# An antibody against the helical face of a Nif11 domain

The surface in question belongs to a Nif11 domain-containing protein from Spirochaetota. It is mostly helical, with a little loop at its edges, and it mixes aromatic and aliphatic side chains with a few charged ones. The binder is an antibody Fv, with its VH and VL chains each numbered sequentially.

Target sequence: MNNAKDFITKIQTDSSFRISLYEYDKKNDLFDFLKESGYSFTEIELENTLNQMLTRCQYQEIGEQLETIKIWWNMLLM

Starting design: VH: EVQLVESGGGLVQPGGSLRLSCAASGFTISNYVIHWVRQAPGKGLEWVASIYVSDGDTYYADSVKGRFTISADTSKNTAYLQMNSLRAEDTAVYYCARTKPLFGILVPQYWGQGTLVTVSS VL: DIQMTQSPSSLSASVGDRVTITCRASQSIDNYLAWYQQKPGKAPKLLIYSASFLRSGVPSRFSGSRSGTDFTLTISSLQPEDFATYYCQQDYQTYPYTFGQGTKVEIK

The predicted pose of the binder on its target:
Amino acid sequence: MNNAKDFITKIQTDSSFRISLYEYDKKNDLFDFLKESGYSFTEIELENTLNQMLTRCQYQEIGEQLETIKIWWNMLLM
Amino acid sequence: EVQLVESGGGLVQPGGSLRLSCAASGFTISNYVIHWVRQAPGKGLEWVASIYVSDGDTYYADSVKGRFTISADTSKNTAYLQMNSLRAEDTAVYYCARTKPLFGILVPQYWGQGTLVTVSS
Amino acid sequence: DIQMTQSPSSLSASVGDRVTITCRASQSIDNYLAWYQQKPGKAPKLLIYSASFLRSGVPSRFSGSRSGTDFTLTISSLQPEDFATYYCQQDYQTYPYTFGQGTKVEIK
Repeated sequence: MNNAKDFITKIQTDSSFRISLYEYDKKNDLFDFLKESGYSFTEIELENTLNQMLTRCQYQEIGEQLETIKIWWNMLLM
Repeated sequence: EVQLVESGGGLVQPGGSLRLSCAASGFTISNYVIHWVRQAPGKGLEWVASIYVSDGDTYYADSVKGRFTISADTSKNTAYLQMNSLRAEDTAVYYCARTKPLFGILVPQYWGQGTLVTVSS
Repeated sequence: DIQMTQSPSSLSASVGDRVTITCRASQSIDNYLAWYQQKPGKAPKLLIYSASFLRSGVPSRFSGSRSGTDFTLTISSLQPEDFATYYCQQDYQTYPYTFGQGTKVEIK
């Protein structure tokens, strides 16, 4: 089973995967897709992993990618 | 559920003014782009204006620039299109629509039902 | 501005037919192209975004593809509910994000 870091890394490295996530408006629908796609992690684990990766990031372009993922994630509840 | 509901359309004389509203529900407009797209009777779709609600940046089609103003009021979760100096060619159904401005995608995903504006003597 | 030229302007087809609609951009727009379906008296519905990505809830008989500046919407087996007008729209870089003029799909 892939963890939260595996998911975030997939978003960063696979543009087709990233674009396919655009259609989700609700976290429940996203988590249904993630379970079917072989991912296993909680909302809290994802949030903690994102924050950790942002804190440790040394490159501007990677940090910008992670900020975009965080914005996307937070919009799913709205 | 995500909804956009347009209102304020009607019959107006050339040179007149009209203000359209786009009331959003099921989401908060603050981080979205709101668009107005119009369709003249029997014609195709024409983009009119957009507002990036987060920073207030606005964009207009050349055909309406200087006459129309797009705005948003986050406290009312509503976008507006102020239309001044109306012309017969502005006659159309006006749709509002929204985009999440993420991942390089800028096309609207959710549309309202439209409101008819008729500019006629 | 980027012009989007749709062809054909209209077509007649029977249920079960394979239908293709083409949209040509006046310059390179990468994959920044969407397809919409519109029925009379209704708002457009987004079918496909980024040239080939099917929106959730859209039937799998719809697909999109790109060859250079030519984009194709395909309906593999036309259904009664697919008789409508179809529009492309580019969303490349800067405003305006222009639409094609539309393609009306009618019953034969």

Every structure here is modeled, so read each effect on binding as a prediction rather than a measurement. Each mutant is built on the current lead, the best design so far, and compared with it.

## CDR-L2 and the base of CDR-H3

The starting design has no reliable placement on the target, so its contacts are unknown. Does Q to R at position 109 of VH, together with F to Y at position 53 of VL, hurt or help? It is predicted to hurt. The mutant cannot be placed either, and the effects of the added charge in CDR-H3 and the added hydroxyl in CDR-L2 cannot be separated. The starting design remains the current lead.

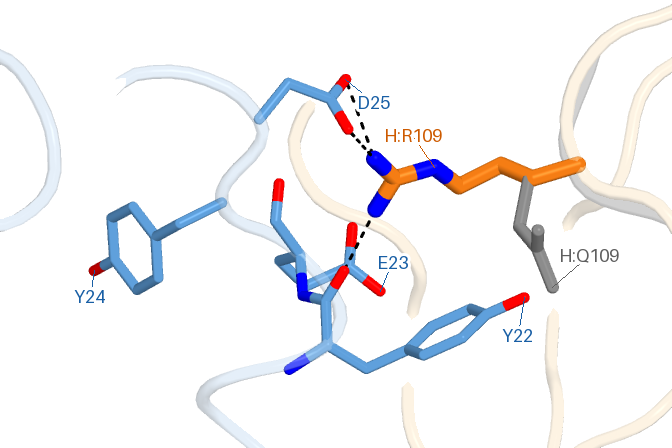
Q to R at VH position 109 near target Y22, E23, Y24 and D25, with the old side chain gray, the new one orange and target residues blue. These views use one predicted model apiece and draw its polar contacts as dashes; the text follows the consensus of the predictions, so the two can differ.

Is binding preserved with F to L at position 53 of VL alone? No, the prediction is that it falls, and the substitution is dropped. Leucine keeps the site hydrophobic but gives up the flat ring. Phenylalanine may suit this position better than either replacement, though there is no dependable structure to show why.

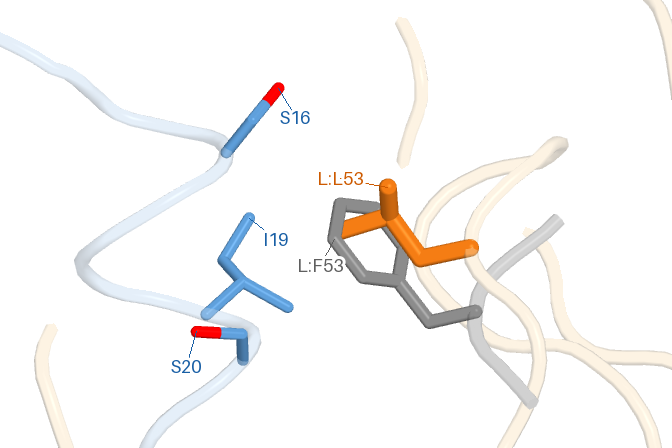
F to L at VL position 53, with target S16, I19 and S20.

## Along CDR-H3

Does K to Y at position 100 of VH, which trades a flexible, positive side chain for an aromatic one, make a weaker binder? Yes, weaker in the model, so lysine stays. Its charge or its slender reach may matter, but the pose is still unresolved.

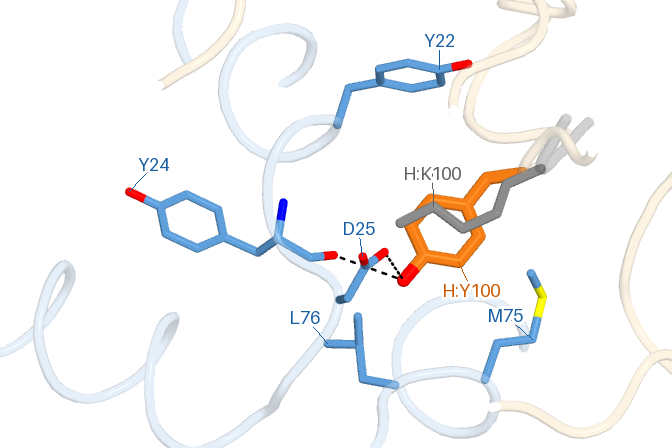
K to Y at VH position 100, with target Y22, Y24, D25, M75 and L76.

Would I to F at position 105 of VH, plus S to Y at position 56 of VL in CDR-L2, compromise the hold on the target? Yes, the hold is expected to loosen, and neither is kept. Both substitutions add bulky rings, but without a trustworthy pose neither can be singled out.

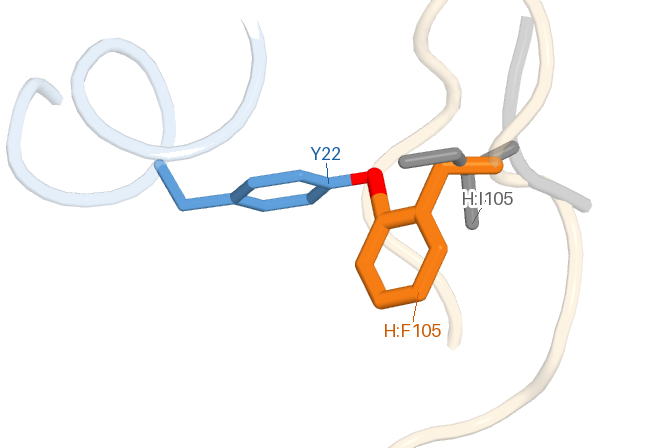
I to F at VH position 105 beside target Y22, with the old binder laid onto the new pose.

In which direction does F to Y at position 103 of VH push binding? Downward, by prediction, so phenylalanine stays. The only addition is a hydroxyl, which can be costly to bury without a partner. That is a possible reason, though the placement is too uncertain to confirm it.

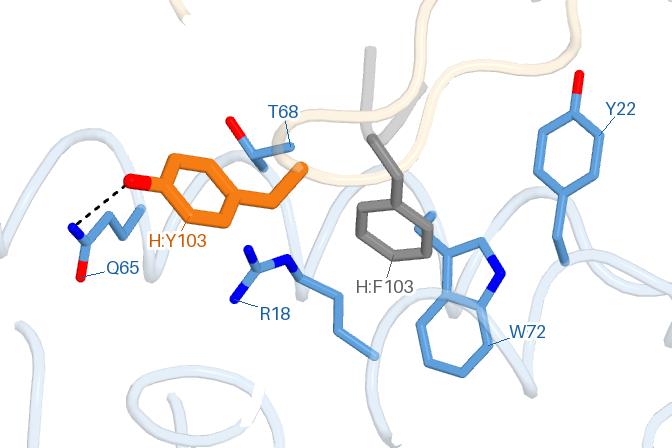
F to Y at VH position 103, with target R18, Y22, Q65, T68 and W72.

Does I to M at position 105 of VH help or hurt? It hurts computed binding and is set aside. The complex remains ill defined, but the site may prefer compact, branched isoleucine to flexible methionine or a large ring.

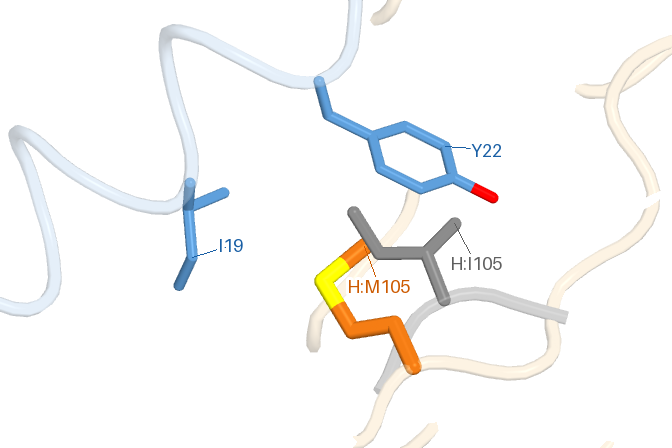
I to M at VH position 105, with target I19 and Y22.

Is binding preserved after P to V at position 101 of VH? No, it is predicted to drop, and proline is retained. Proline restricts the backbone, so it may help shape the loop, although no reliable contacts are available to test that idea.

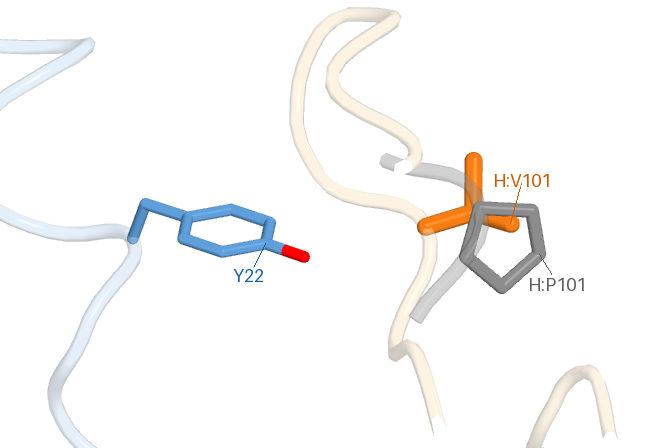
P to V at VH position 101, with target Y22.

Does F to M at position 103 of VH, combined with S to H at position 56 of VL, weaken the binder? Yes, modeled binding is weaker, and the pair is discarded. Losing the ring in CDR-H3 or gaining one in CDR-L2 could be responsible, and the uncertain pose cannot tell us which.

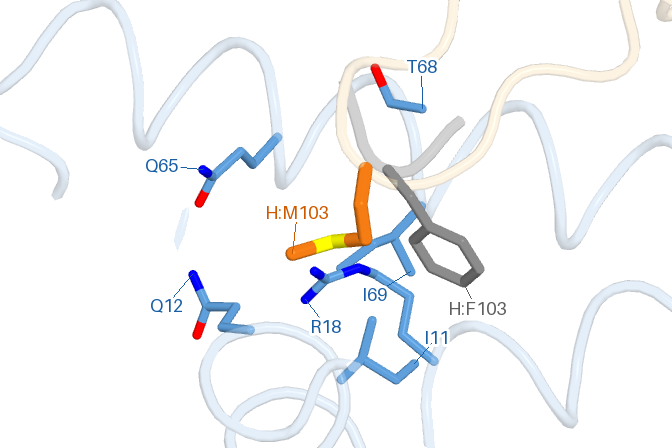
F to M at VH position 103 with target I11, Q12, R18, Q65, T68 and I69, the old binder laid onto the new pose.

## CDR-H1 and the flanks of CDR-H3

Would Y to E at position 32 of VH, in CDR-H1, loosen the binder's grip? Yes, that is the predicted effect, and the starting design is still the current lead. A carboxylate may be a poor substitute for a broad aromatic surface, but this mutant also lacks a settled position on the target.

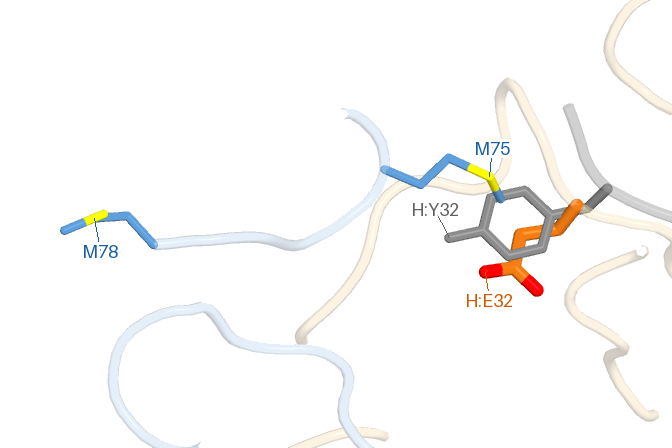
Y to E at VH position 32, with target M75 and M78.

Which way does L to N at position 106 of VH, in CDR-H3, push binding? Upward, in the prediction, and this mutant becomes the current lead. The binder now has a pose that can be read, yet VH N106 makes no consistent contact with the target, so direct contacts do not explain the gain. A small polar residue may favor a loop shape that presents its neighbors better.

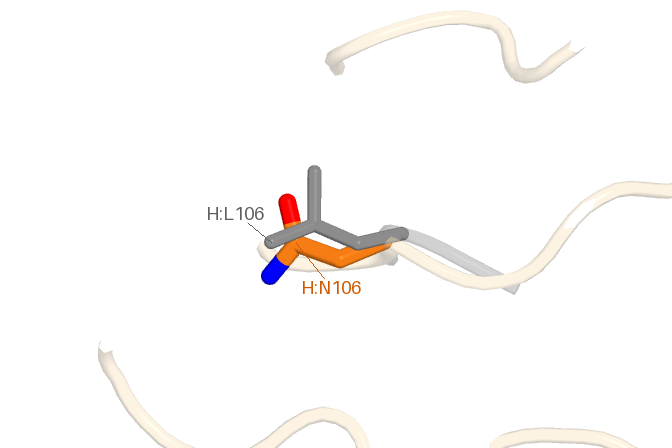
L to N at VH position 106, with no target residue close enough to draw.

In the current lead, VH K100 forms a salt bridge with target D25 and packs against target Y22 and M75. It also hydrogen bonds to the target backbone at Y22 and Y24, while its own backbone bonds to Y22. VH I105 rests against that same tyrosine. Does K to N at position 100 with I to Y at position 105, both in VH, hurt or help?

It hurts predicted binding badly, and neither substitution is carried forward. The mutant loses its well-defined pose. Asparagine lacks lysine's charge and reach, a plausible cause given that tyrosine also fares worse at position 100, but the extra bulk at position 105 may share the blame.

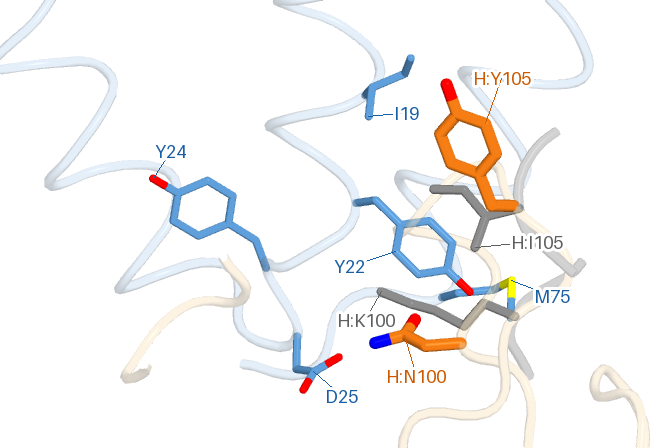
K to N at VH position 100 and I to Y at VH position 105, laid onto the earlier design's pose, with target I19, Y22, Y24, D25 and M75.

VH T99, in CDR-H3, only grazes target Y22. Is binding preserved with T to S at position 99? It is preserved and greatly improved in the model, making this the current lead.

Serine also just brushes Y22, and the changes appear elsewhere. VH L102 now packs against target Y22, VH I105 reaches target I19, and VH Y32 hydrogen bonds to the backbone of target M75. Meanwhile, target Y22 loses its packing with VH F103 and its hydrogen bond with VH Q109. Removing a methyl group seems to let the loop settle into a better fit.

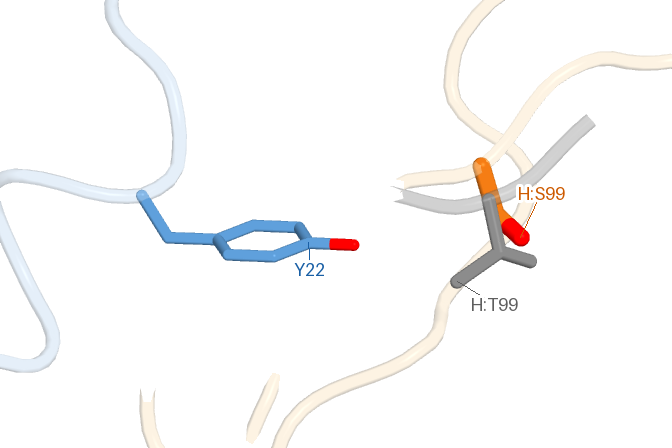
T to S at VH position 99, with target Y22.

## The VL loops and CDR-H3

VL Q93, in CDR-L3, has no lasting contact with the target. Does Q to N at position 93 make a weaker binder? No, predicted binding is about the same, and the current lead stands. The shorter amide finds no steady partner either. The hydrogen bond from VH Y32 to target M75 disappears, which suggests that it contributes little.

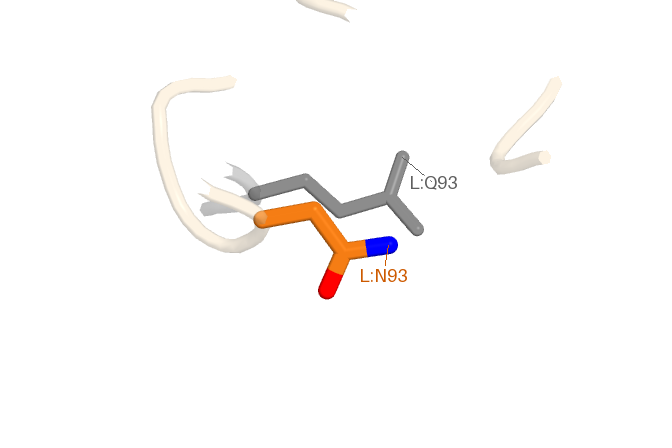
Q to N at VL position 93, with no target residue near enough to show.

VH F103 lies against target R18, T68 and W72, while VH N106 now skims target Y22. Would F to M at position 103 and N to D at position 106 compromise the hold? Yes, severely, according to the prediction, and both are rejected. The binder can no longer be placed with confidence. The phenyl ring may be needed against the tryptophan and arginine, but the new negative charge could also disturb the loop.

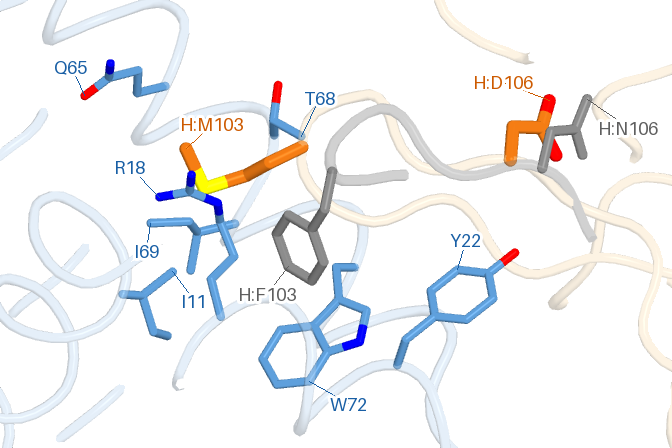
F to M at VH position 103 and N to D at VH position 106, with target I11, R18, Y22, Q65, T68, I69 and W72.

Neither VL Y32 in CDR-L1 nor VL Y95 in CDR-L3 touches the target consistently. In which direction do Y to K at position 32 and Y to D at position 95 move binding? Computed binding goes up, and both join the current lead. Neither new residue makes a steady contact, and the hydrogen bond from VH Y32 to target M75 is lost. The contacts do not account for the gain, and neither substitution can be credited alone.

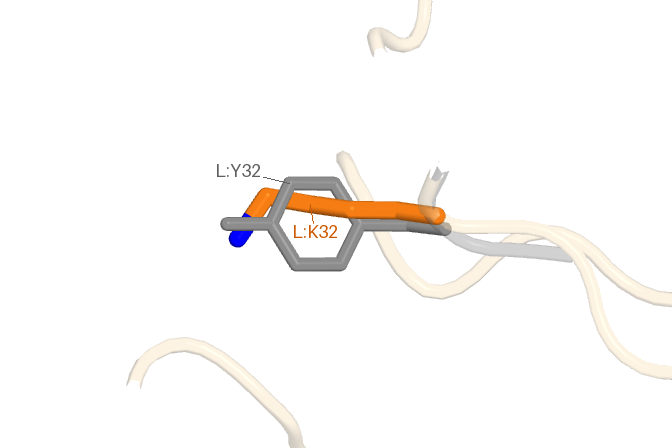
Y to K at VL position 32, with no target residue close enough to draw.

At the base of CDR-H3, VH Q109 packs against target Y22. Does Q to Y at position 109 help or hurt? It is predicted to hurt a great deal, so glutamine stays. The tyrosine still meets target Y22 and also reaches target E23, showing that added contact need not mean a better fit. A larger side chain may crowd this spot, which would also fit the earlier mutant containing arginine here.

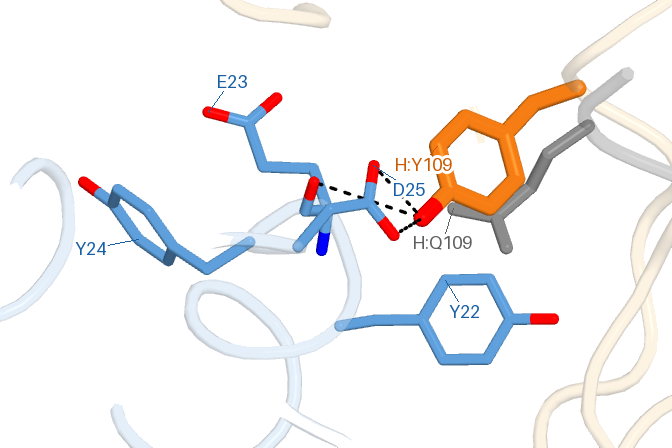
Q to Y at VH position 109, with target Y22, E23, Y24 and D25.

## The whole interface

The best design carries T to S at position 99 and L to N at position 106 in VH, with Y to K at position 32 and Y to D at position 95 in VL. It is predicted to bind far better than the start, although confidence in its modeled interface is only moderate.

Final design: VH: EVQLVESGGGLVQPGGSLRLSCAASGFTISNYVIHWVRQAPGKGLEWVASIYVSDGDTYYADSVKGRFTISADTSKNTAYLQMNSLRAEDTAVYYCARSKPLFGINVPQYWGQGTLVTVSS VL: DIQMTQSPSSLSASVGDRVTITCRASQSIDNKLAWYQQKPGKAPKLLIYSASFLRSGVPSRFSGSRSGTDFTLTISSLQPEDFATYYCQQDYQTDPYTFGQGTKVEIK

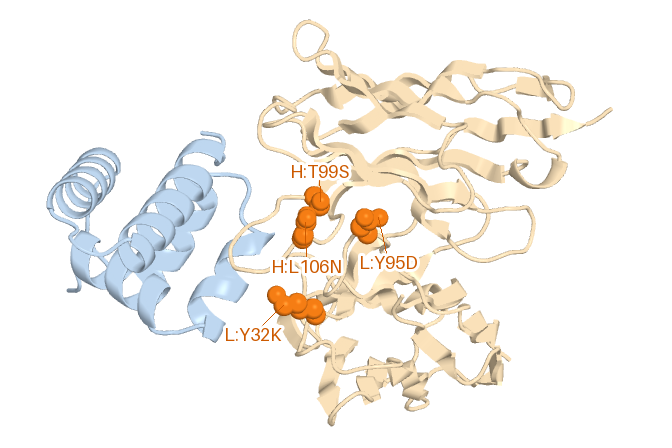
The whole final complex, with the target pale blue, the binder pale orange and side chains that differ from the start as orange spheres.

The predictions favor a binder that surrounds target Y22, mainly with CDR-H3. VH K100, L102, I105 and Q109 pack against it, as does the framework residue VL Y49, while the backbones of VH K100 and V107 supply hydrogen bonds. Nearby, VH L102 and F103 cover target W72, and VH N31, Y32, K100 and L102 meet target M75. VH I105 and VL Y49 and F53 cover target I19.

The acidic edge takes polar partners. Target D25 forms a salt bridge with VH R98 and a hydrogen bond with VH Y110, and target E23 bonds to the backbone of VL S56.

Among the side chains tried, the models prefer a long, positive lysine at VH 100, a rigid proline at VH 101 and a branched isoleucine at VH 105. They also favor tyrosine at VH 32 and plain phenyl rings at VH 103 and VL 53. They argue against replacing these residues or adding bulk at VH 109. What they favor is keeping the contact residues intact and tuning positions that make little or no contact, with small polar side chains at VH 99 and 106 and the charged pair at VL 32 and 95.